# Designing a minibinder for a DUF59 domain-containing protein

The target is a DUF59 domain-containing protein from Nitrososphaerota.

Target sequence: MDKEKVLDQIWENLSYVIDPEVGVSILDLNLVQKLELSDDGTVNIEVRMTTPACPAMLAYQLANDVVEALKKVPEVKKINFKLLDHYMADQINEAIKESLEEKPA

Starting binder sequence: NEEEEIEAEFKDVMGEVFRLLDRIRRKIKREGDEELARKLRELERAFMELVDLYEEADLEGKKEIIKKMKEIVERELEKN

Modelled complex:
Amino acid sequence: MDKEKVLDQIWENLSYVIDPEVGVSILDLNLVQKLELSDDGTVNIEVRMTTPACPAMLAYQLANDVVEALKKVPEVKKINFKLLDHYMADQINEAIKESLEEKPA
Amino acid sequence: NEEEEIEAEFKDVMGEVFRLLDRIRRKIKREGDEELARKLRELERAFMELVDLYEEADLEGKKEIIKKMKEIVERELEKN
């Protein structure tokens, strides 16, 4: 795969993900703390919340929006996602594990 | 340290809520069920309201809200 081209598509898709509390792209807020793409199509991504006390339902929504944005990229075959800096991060990360293992259609 | 126990119970129940919502989301993607998608959004709004109320409630109110959230989760797992 052309990793530079795929990474560009990943960053473009992530630019449309909006922090639902602030109403601004997560890229403008610098919330993506880690983004790595492997040759086998595995993405490792870590996203932080702007505050640890952000409403839990909004943090869950944001996690899902990030995962769905990555799934839209055909070359992405596996997603390792971790939500950081939130009081419910462990619960959210555990809850979405099966969604992370579902193949993009 | 009753406050800490209630907060731990709230986190446990929120874990159950997230697992329920994720299970429904995955079912919608597999089956393309628009009616279930509307149900998911209604559940999300309901839990968001309960979380907001929990944050403002006194200790007894927090317990009642946790109980309500558990009842909703149990009811919805029986359906899905």

All structures and effects on binding described here are computed predictions, not laboratory measurements.

## Candidate 1

Problem: What do R25Q and R26K, in helix 1 of the starting binder, do to the complex?

Solution: They are predicted to destabilize it strongly. Binder R25 and R26 form salt bridges with target E68 and E98, respectively, and both bridges disappear. Q25 only grazes target Y60 and N64, while K26 hydrogen-bonds to the backbone of target S99. Lost charge pairing is a plausible cause, though the two effects cannot be separated. The starting binder remains the current lead.

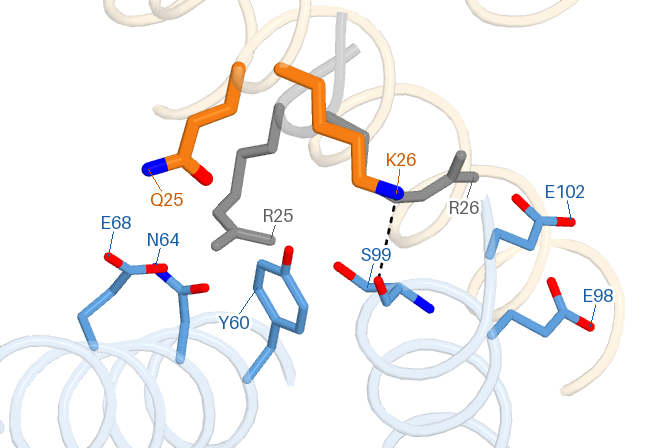
R25Q and R26K, with old side chains gray, new ones orange, and target Y60, N64, E68, E98, S99 and E102 blue. In every panel, a dashed line is a polar contact in that particular model; the text goes by what most predictions agree on, which may be fewer bonds.

## Candidate 2

Problem: How does the binder fare with R26Q alone?

Solution: This substitution is predicted to destabilize the complex. R26 lies along target E98, S99 and E102, whereas the shorter, neutral glutamine reaches only S99 and cannot form the salt bridge with E98. This acidic patch appears to favor a long, positive side chain.

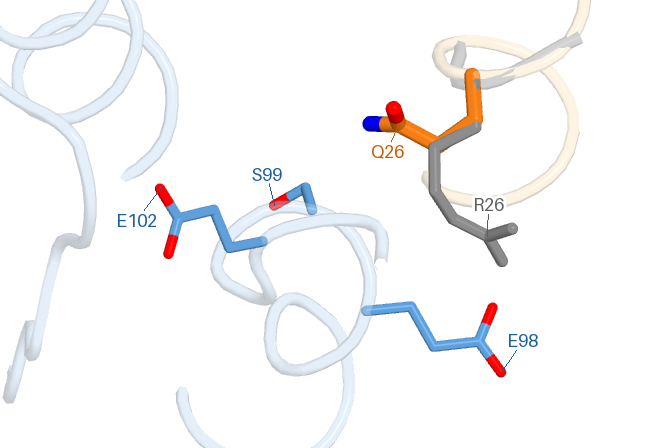
R26Q beside target E98, S99 and E102.

## Candidate 3

Problem: What follows from L21Q in binder helix 1?

Solution: A large destabilization is predicted. L21 rests against target M57 and Y60, but glutamine keeps only Y60. Binder E44 also loses target M57, and binder D22 loses target A95. A polar amide probably suits this hydrophobic surface poorly.

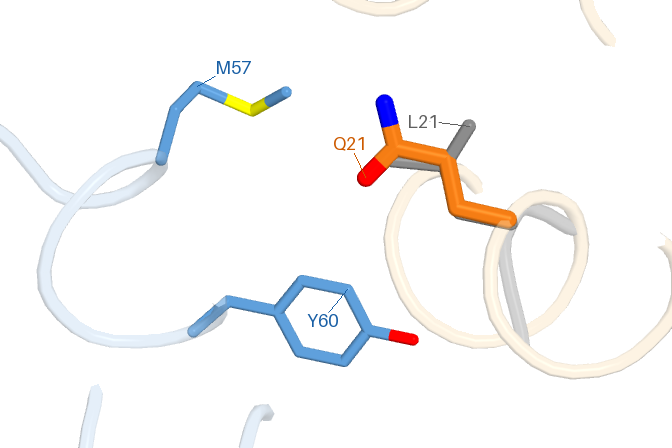
L21Q with target M57 and Y60.

## Candidate 4

Problem: R19L and R25I make two helix 1 positions hydrophobic. What is the effect?

Solution: The pair is predicted to destabilize the complex. Binder R19 touches target A95, but L19 finds no consistent partner. I25 meets target M57 in place of N64 and E68, so a salt bridge is lost. The whole binder sits differently, which makes it hard to blame either substitution.

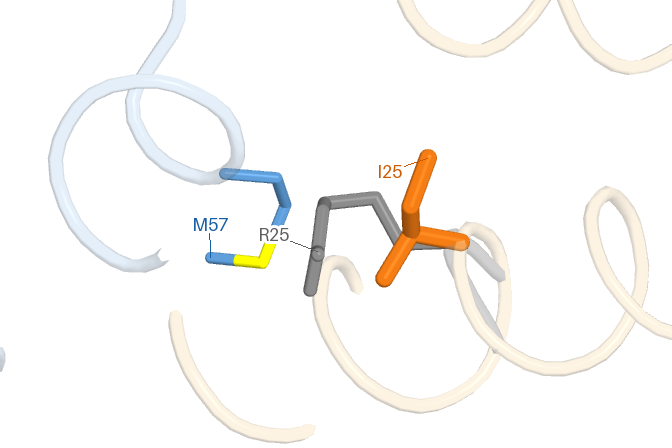
R25I near target M57, with the old binder laid onto the new pose.

## Candidate 5

Problem: Does L21M in binder helix 1 change the prediction?

Solution: Predicted stability stays about the same, and the current lead keeps leucine. Methionine preserves the contacts with target M57 and Y60. Set beside L21Q, this suggests that nonpolar character matters more here than leucine's exact shape.

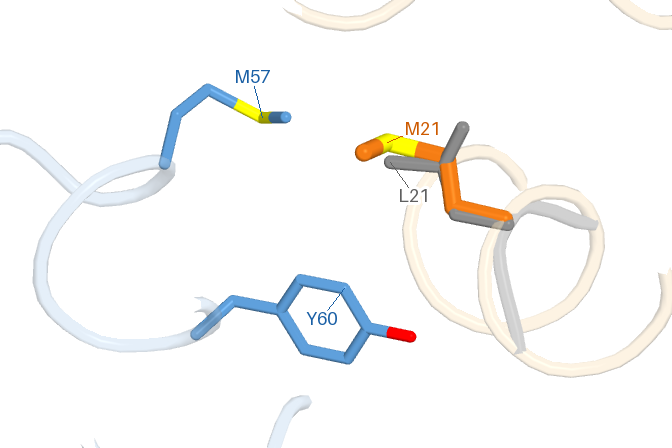
L21M with target M57 and Y60.

## Candidate 6

Problem: What happens when the binder combines R26E in helix 1 with E55I in helix 2?

Solution: The combination is predicted to destabilize the complex greatly. E26 hydrogen-bonds to target S99, but loses the salt bridge with target E98 and brings a negative charge near target E68. Binder position 55 gives up only a faint contact with target Y87. The charge reversal is therefore the likelier cause, although it is not isolated.

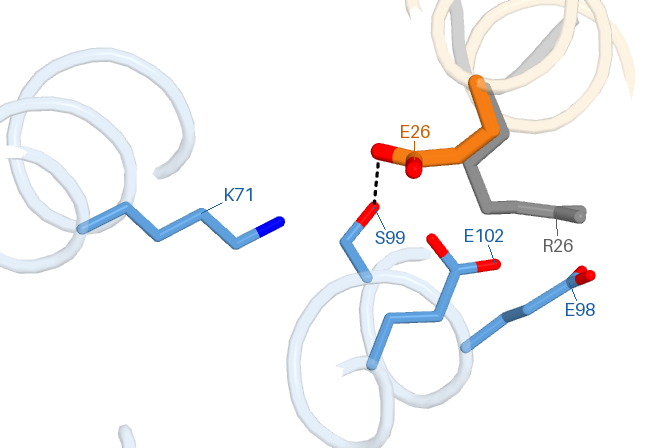
R26E among target K71, E98, S99 and E102.

## Candidate 7

Problem: How does the complex respond to G15P and F18M in binder helix 1?

Solution: It is predicted to be strongly destabilized. In the current lead, F18 nestles among target A56, Y60, Q91 and I92, and G15 skims target Q91. The candidate cannot be placed reliably, so its contacts are unknown. Proline may disrupt the helix, and methionine may fill the ring's space poorly.

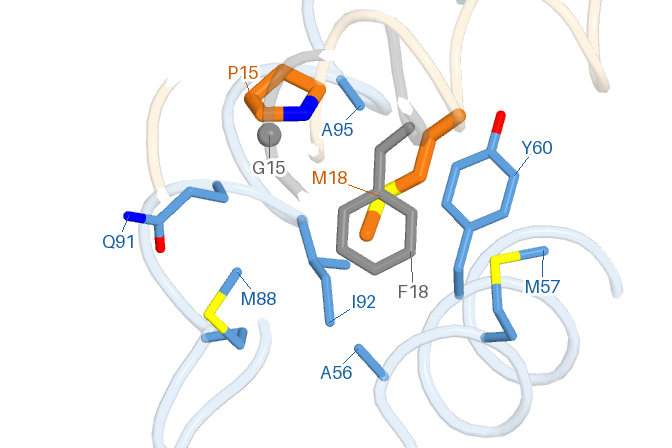
G15P and F18M with target A56, M57, Y60, M88, Q91, I92 and A95.

## Candidate 8

Problem: What is expected of F10E with R26K, both in binder helix 1?

Solution: Together they are predicted to destabilize the complex severely. F10 only brushes target Y87, whereas E10 sets a charged side chain against nonpolar target M88. K26 retains target S99 but loses E98 and E102. Either change could contribute, and keeping a positive charge at position 26 does not preserve arginine's contacts.

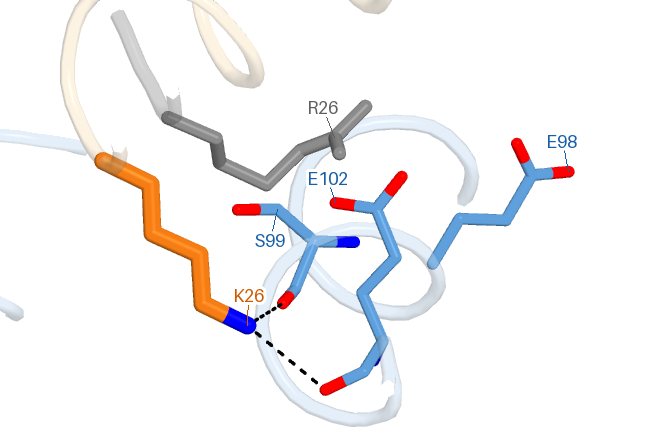
R26K beside target E98, S99 and E102.

## Candidate 9

Problem: Binder helix 1 receives K11M and R26G. How does it fare?

Solution: The prediction is a much less stable complex. M11 keeps the lysine's contact with target M88 and adds Q91. Glycine, lacking a side chain, gives up target E98, S99 and E102 and merely grazes K103. Binder D22 also loses its hydrogen bond to target S99. These losses, perhaps with glycine's tendency to loosen helices, seem to outweigh any gain.

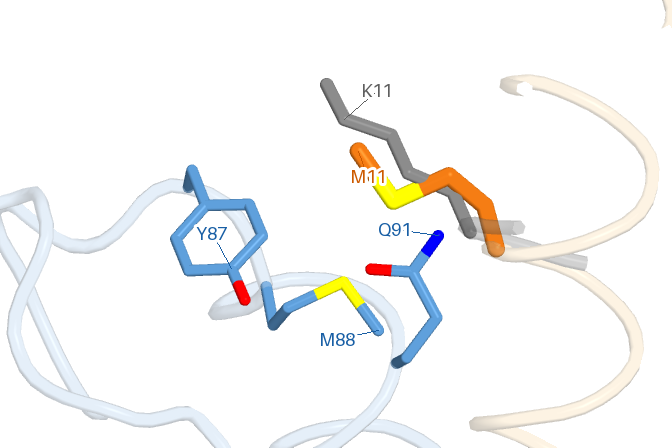
K11M near target Y87, M88 and Q91.

## Candidate 10

Problem: What does F18G in binder helix 1 do by itself?

Solution: It is predicted to destabilize the complex strongly. The ring spanning target A56, Y60, Q91 and I92 is gone, and no dependable binding arrangement emerges. Because the substitution stands alone, it points to F18 as an anchor, though glycine may also weaken the helix.

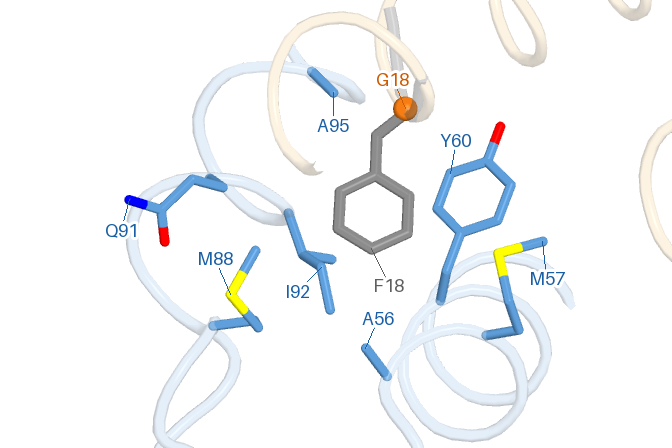
F18G laid onto the earlier design's pose, with target A56, M57, Y60, M88, Q91, I92 and A95.

## Candidate 11

Problem: What results from R25Q in binder helix 1 and M48G in helix 2?

Solution: The complex is predicted to be about as stable as before, and neither substitution is kept. Q25 loses the salt bridge with target E68. G48 loses target L58 and scarcely reaches M57, while binder D22 trades packing with target A95 for Y60. The contacts do not explain why these losses are tolerated, but the result casts suspicion on R26K in candidate 1.

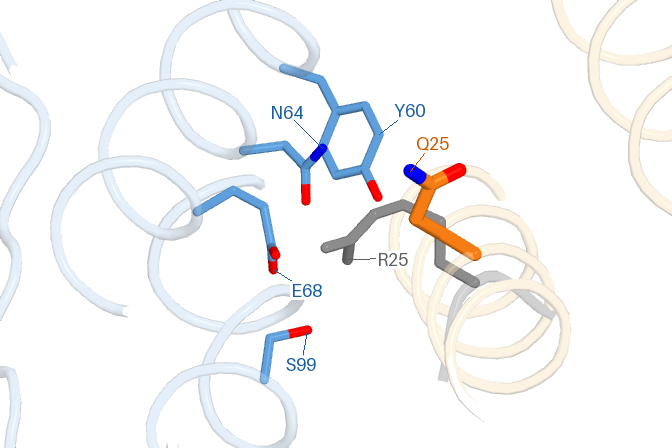
R25Q with target Y60, N64, E68 and S99.

## Candidate 12

Problem: How does E44Y in binder helix 2 affect the complex?

Solution: It leaves predicted stability essentially unchanged and is not carried forward. Tyrosine keeps the glutamate's contact with target M57 and adds Y60, while binder D22 loses target A95. An extra aromatic contact brings no evident net benefit here.

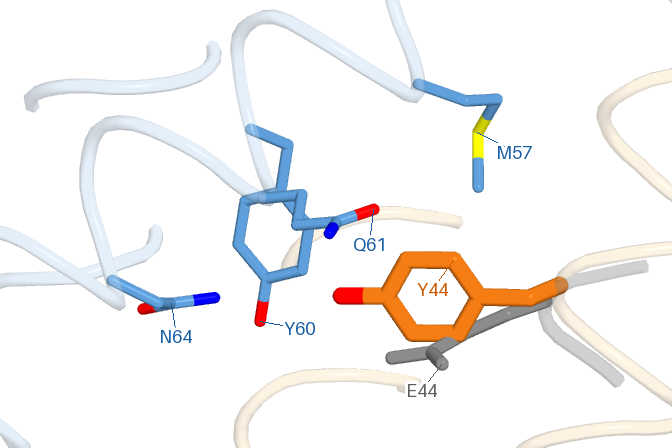
E44Y near target M57, Y60, Q61 and N64.

## Candidate 13

Problem: F18L and L21Y shift an aromatic ring along binder helix 1. What follows?

Solution: The exchange is predicted to destabilize the complex. L18 retains target Y60, Q91 and I92 but swaps A56 for M57. Y21 touches target M57 and Y60, as leucine does, and the backbone of binder D22 loses its hydrogen bond to target Y60. With such similar partners, poorer shape matching at either position is a reasonable inference.

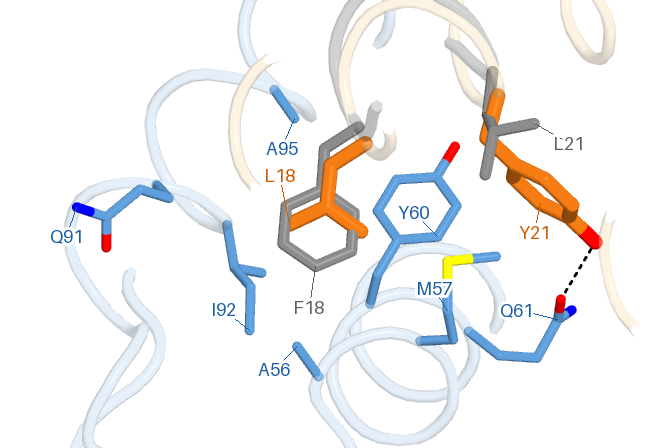
F18L and L21Y with target A56, M57, Y60, Q61, Q91, I92 and A95.

## Candidate 14

Problem: What happens with F10Y in binder helix 1 and V51E in helix 2?

Solution: The pair is predicted to stabilize the complex strongly, and this candidate becomes the current lead. V51 hardly reaches target M57, whereas E51 lies against target P55 and A56 and hydrogen-bonds to the backbone of A56 and M57. These residues begin a target helix, where free backbone NH groups probably suit a carboxylate. Y10 exchanges a glancing contact with target Y87 for a fuller one with M88, and binder F18 gains target M57. Neither substitution can take sole credit.

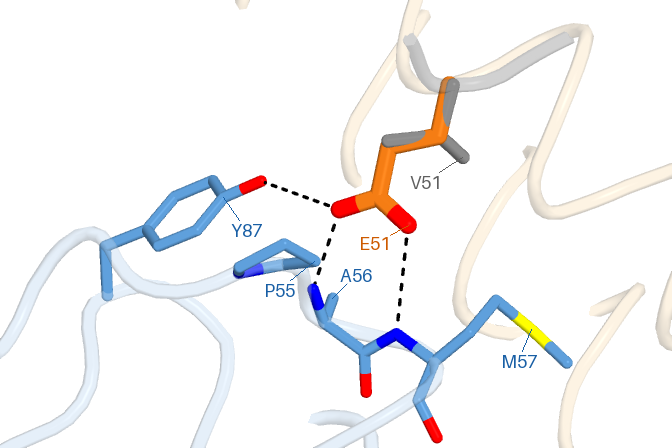
V51E beside target P55, A56, M57 and Y87.

## Candidate 15

Problem: With Y10 and E51 carried forward, what do R25F and K29R in binder helix 1 do?

Solution: No appreciable change in stability is predicted, so the current lead stands. F25 touches target N64 and E68 but lacks arginine's hydrogen bond and salt bridge to them. R29 keeps the lysine's salt bridge with target E68 and adds one with E102, yet approaches positively charged target K71. Gains and losses may cancel.

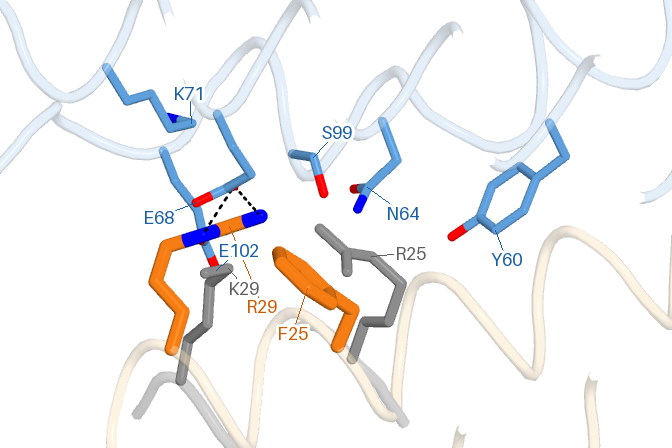
R25F and K29R among target Y60, N64, E68, K71, S99 and E102.

## Candidate 16

Problem: How does the current lead respond to Y10F in helix 1 and M48S in helix 2?

Solution: These substitutions are predicted to destabilize the complex greatly. F10 leaves target M88 and only brushes Y87, while S48 keeps target M57 but loses L58. Binder F18 also loses target M57, and binder R25 its salt bridge with target E68. Since candidate 11 tolerates removal of the M48 side chain, the tyrosine hydroxyl may matter, but serine's role is not excluded.

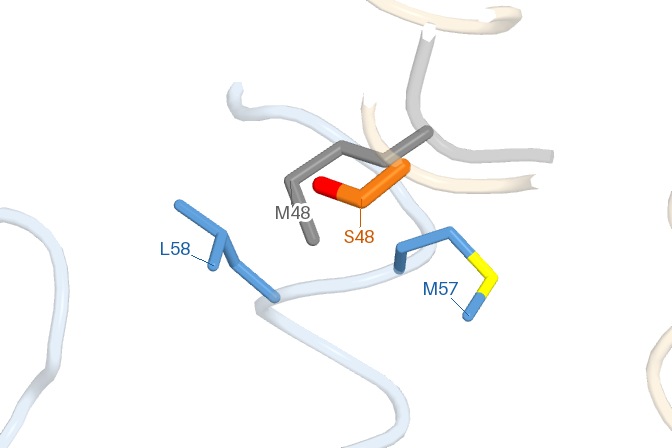
M48S with target M57 and L58.

## Candidate 17

Problem: What does R26K alone do in helix 1 of the current lead?

Solution: Destabilization is predicted. Lysine hydrogen-bonds to the backbone of target S99 and forms a salt bridge with target E102 instead of E98, but its packing shrinks to S99. Binder F18 loses target M57, and binder R19 loses target A95. Arginine's broader guanidinium group seems to offer something that charge alone does not.

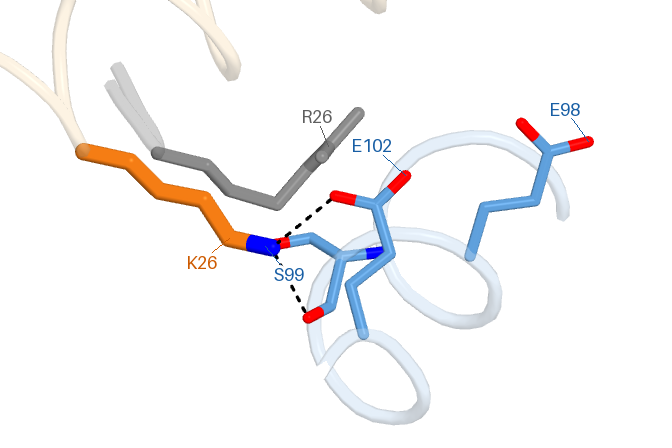
R26K near target E98, S99 and E102.

## Candidate 18

Problem: What is the effect of Y10W and R25M in binder helix 1?

Solution: Predicted stability holds roughly level, and neither substitution is adopted. W10 hydrogen-bonds to target Y87 instead of leaning on M88, which may compensate. M25 still touches target N64 but loses arginine's hydrogen bond there and its salt bridge with target E68. Once again, that bridge appears dispensable.

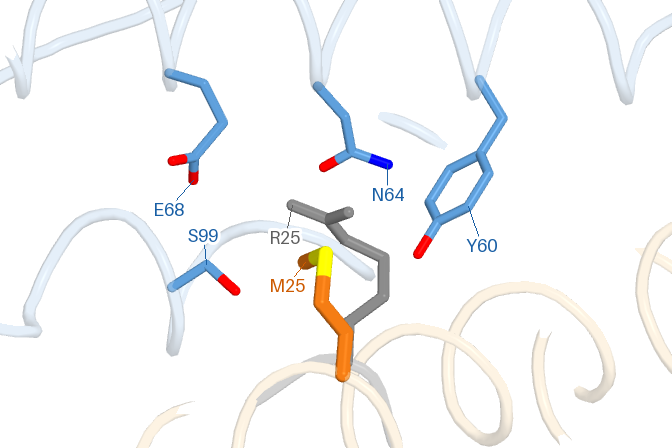
R25M with target Y60, N64, E68 and S99.

## Candidate 19

Problem: How does D22L in binder helix 1 affect the complex?

Solution: It is predicted to stabilize the complex and joins the current lead. D22 hydrogen-bonds to target Y60 and S99 and touches A95. Leucine gives up those bonds but fits among target Y60, N64, A95, I96 and S99. Binder R19 gains a salt bridge with target E98, while binder R26 loses its packing there and binder R25 loses its bridge with target E68. Burying leucine in this partly hydrophobic hollow is probably more favorable than burying a charge.

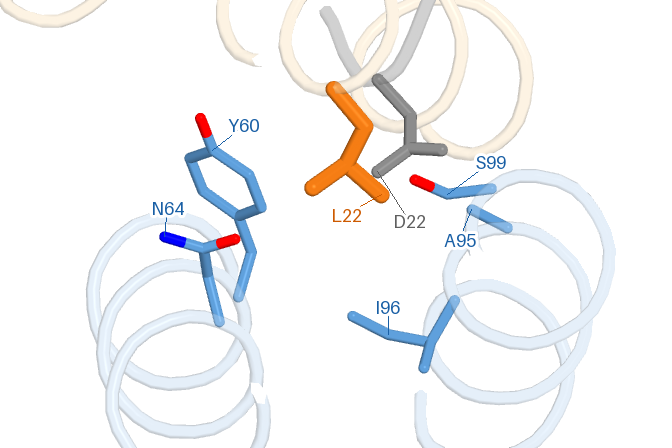
D22L among target Y60, N64, A95, I96 and S99.

## The final design

Candidate 19 is the best design overall. It carries F10Y, D22L and V51E, which together are predicted to stabilize the complex greatly relative to the start, and its interface is modelled with confidence.

Final binder sequence: NEEEEIEAEYKDVMGEVFRLLLRIRRKIKREGDEELARKLRELERAFMELEDLYEEADLEGKKEIIKKMKEIVERELEKN

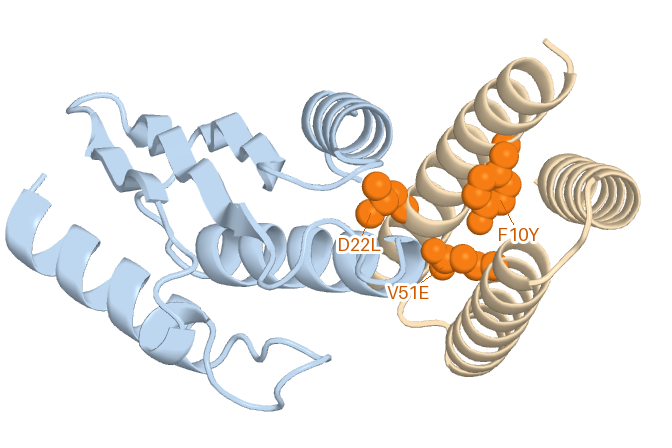
The final complex, with the target pale blue, the binder pale orange and the side chains that differ from the start as orange spheres.

## What this target wants from a binder

The predictions favor a hydrophobic center on binder helix 1. Position 18 does best with phenylalanine, set among target A56, Y60, M88, Q91 and I92. Position 21 accepts leucine or methionine against target M57 and Y60, and leucine at 22 extends the nonpolar surface to target I96.

Around this center, the predictions favor arginine at binder position 26, beside target S99, and the combination of tyrosine at 10 with glutamate at 51. The tyrosine meets target M88, and the glutamate hydrogen-bonds to the backbone of target A56 and M57. Binder positions 25, 29 and 44 appear more permissive, while the evidence at 48 is mixed, and most of these readings rest on paired substitutions.

The predictions disfavor removing the binder's ring at 18, placing glutamine at 21, and replacing arginine at 26, even with lysine. Proline within helix 1 and a negative charge facing the target's acidic patch also look unfavorable, though each appears only alongside another substitution.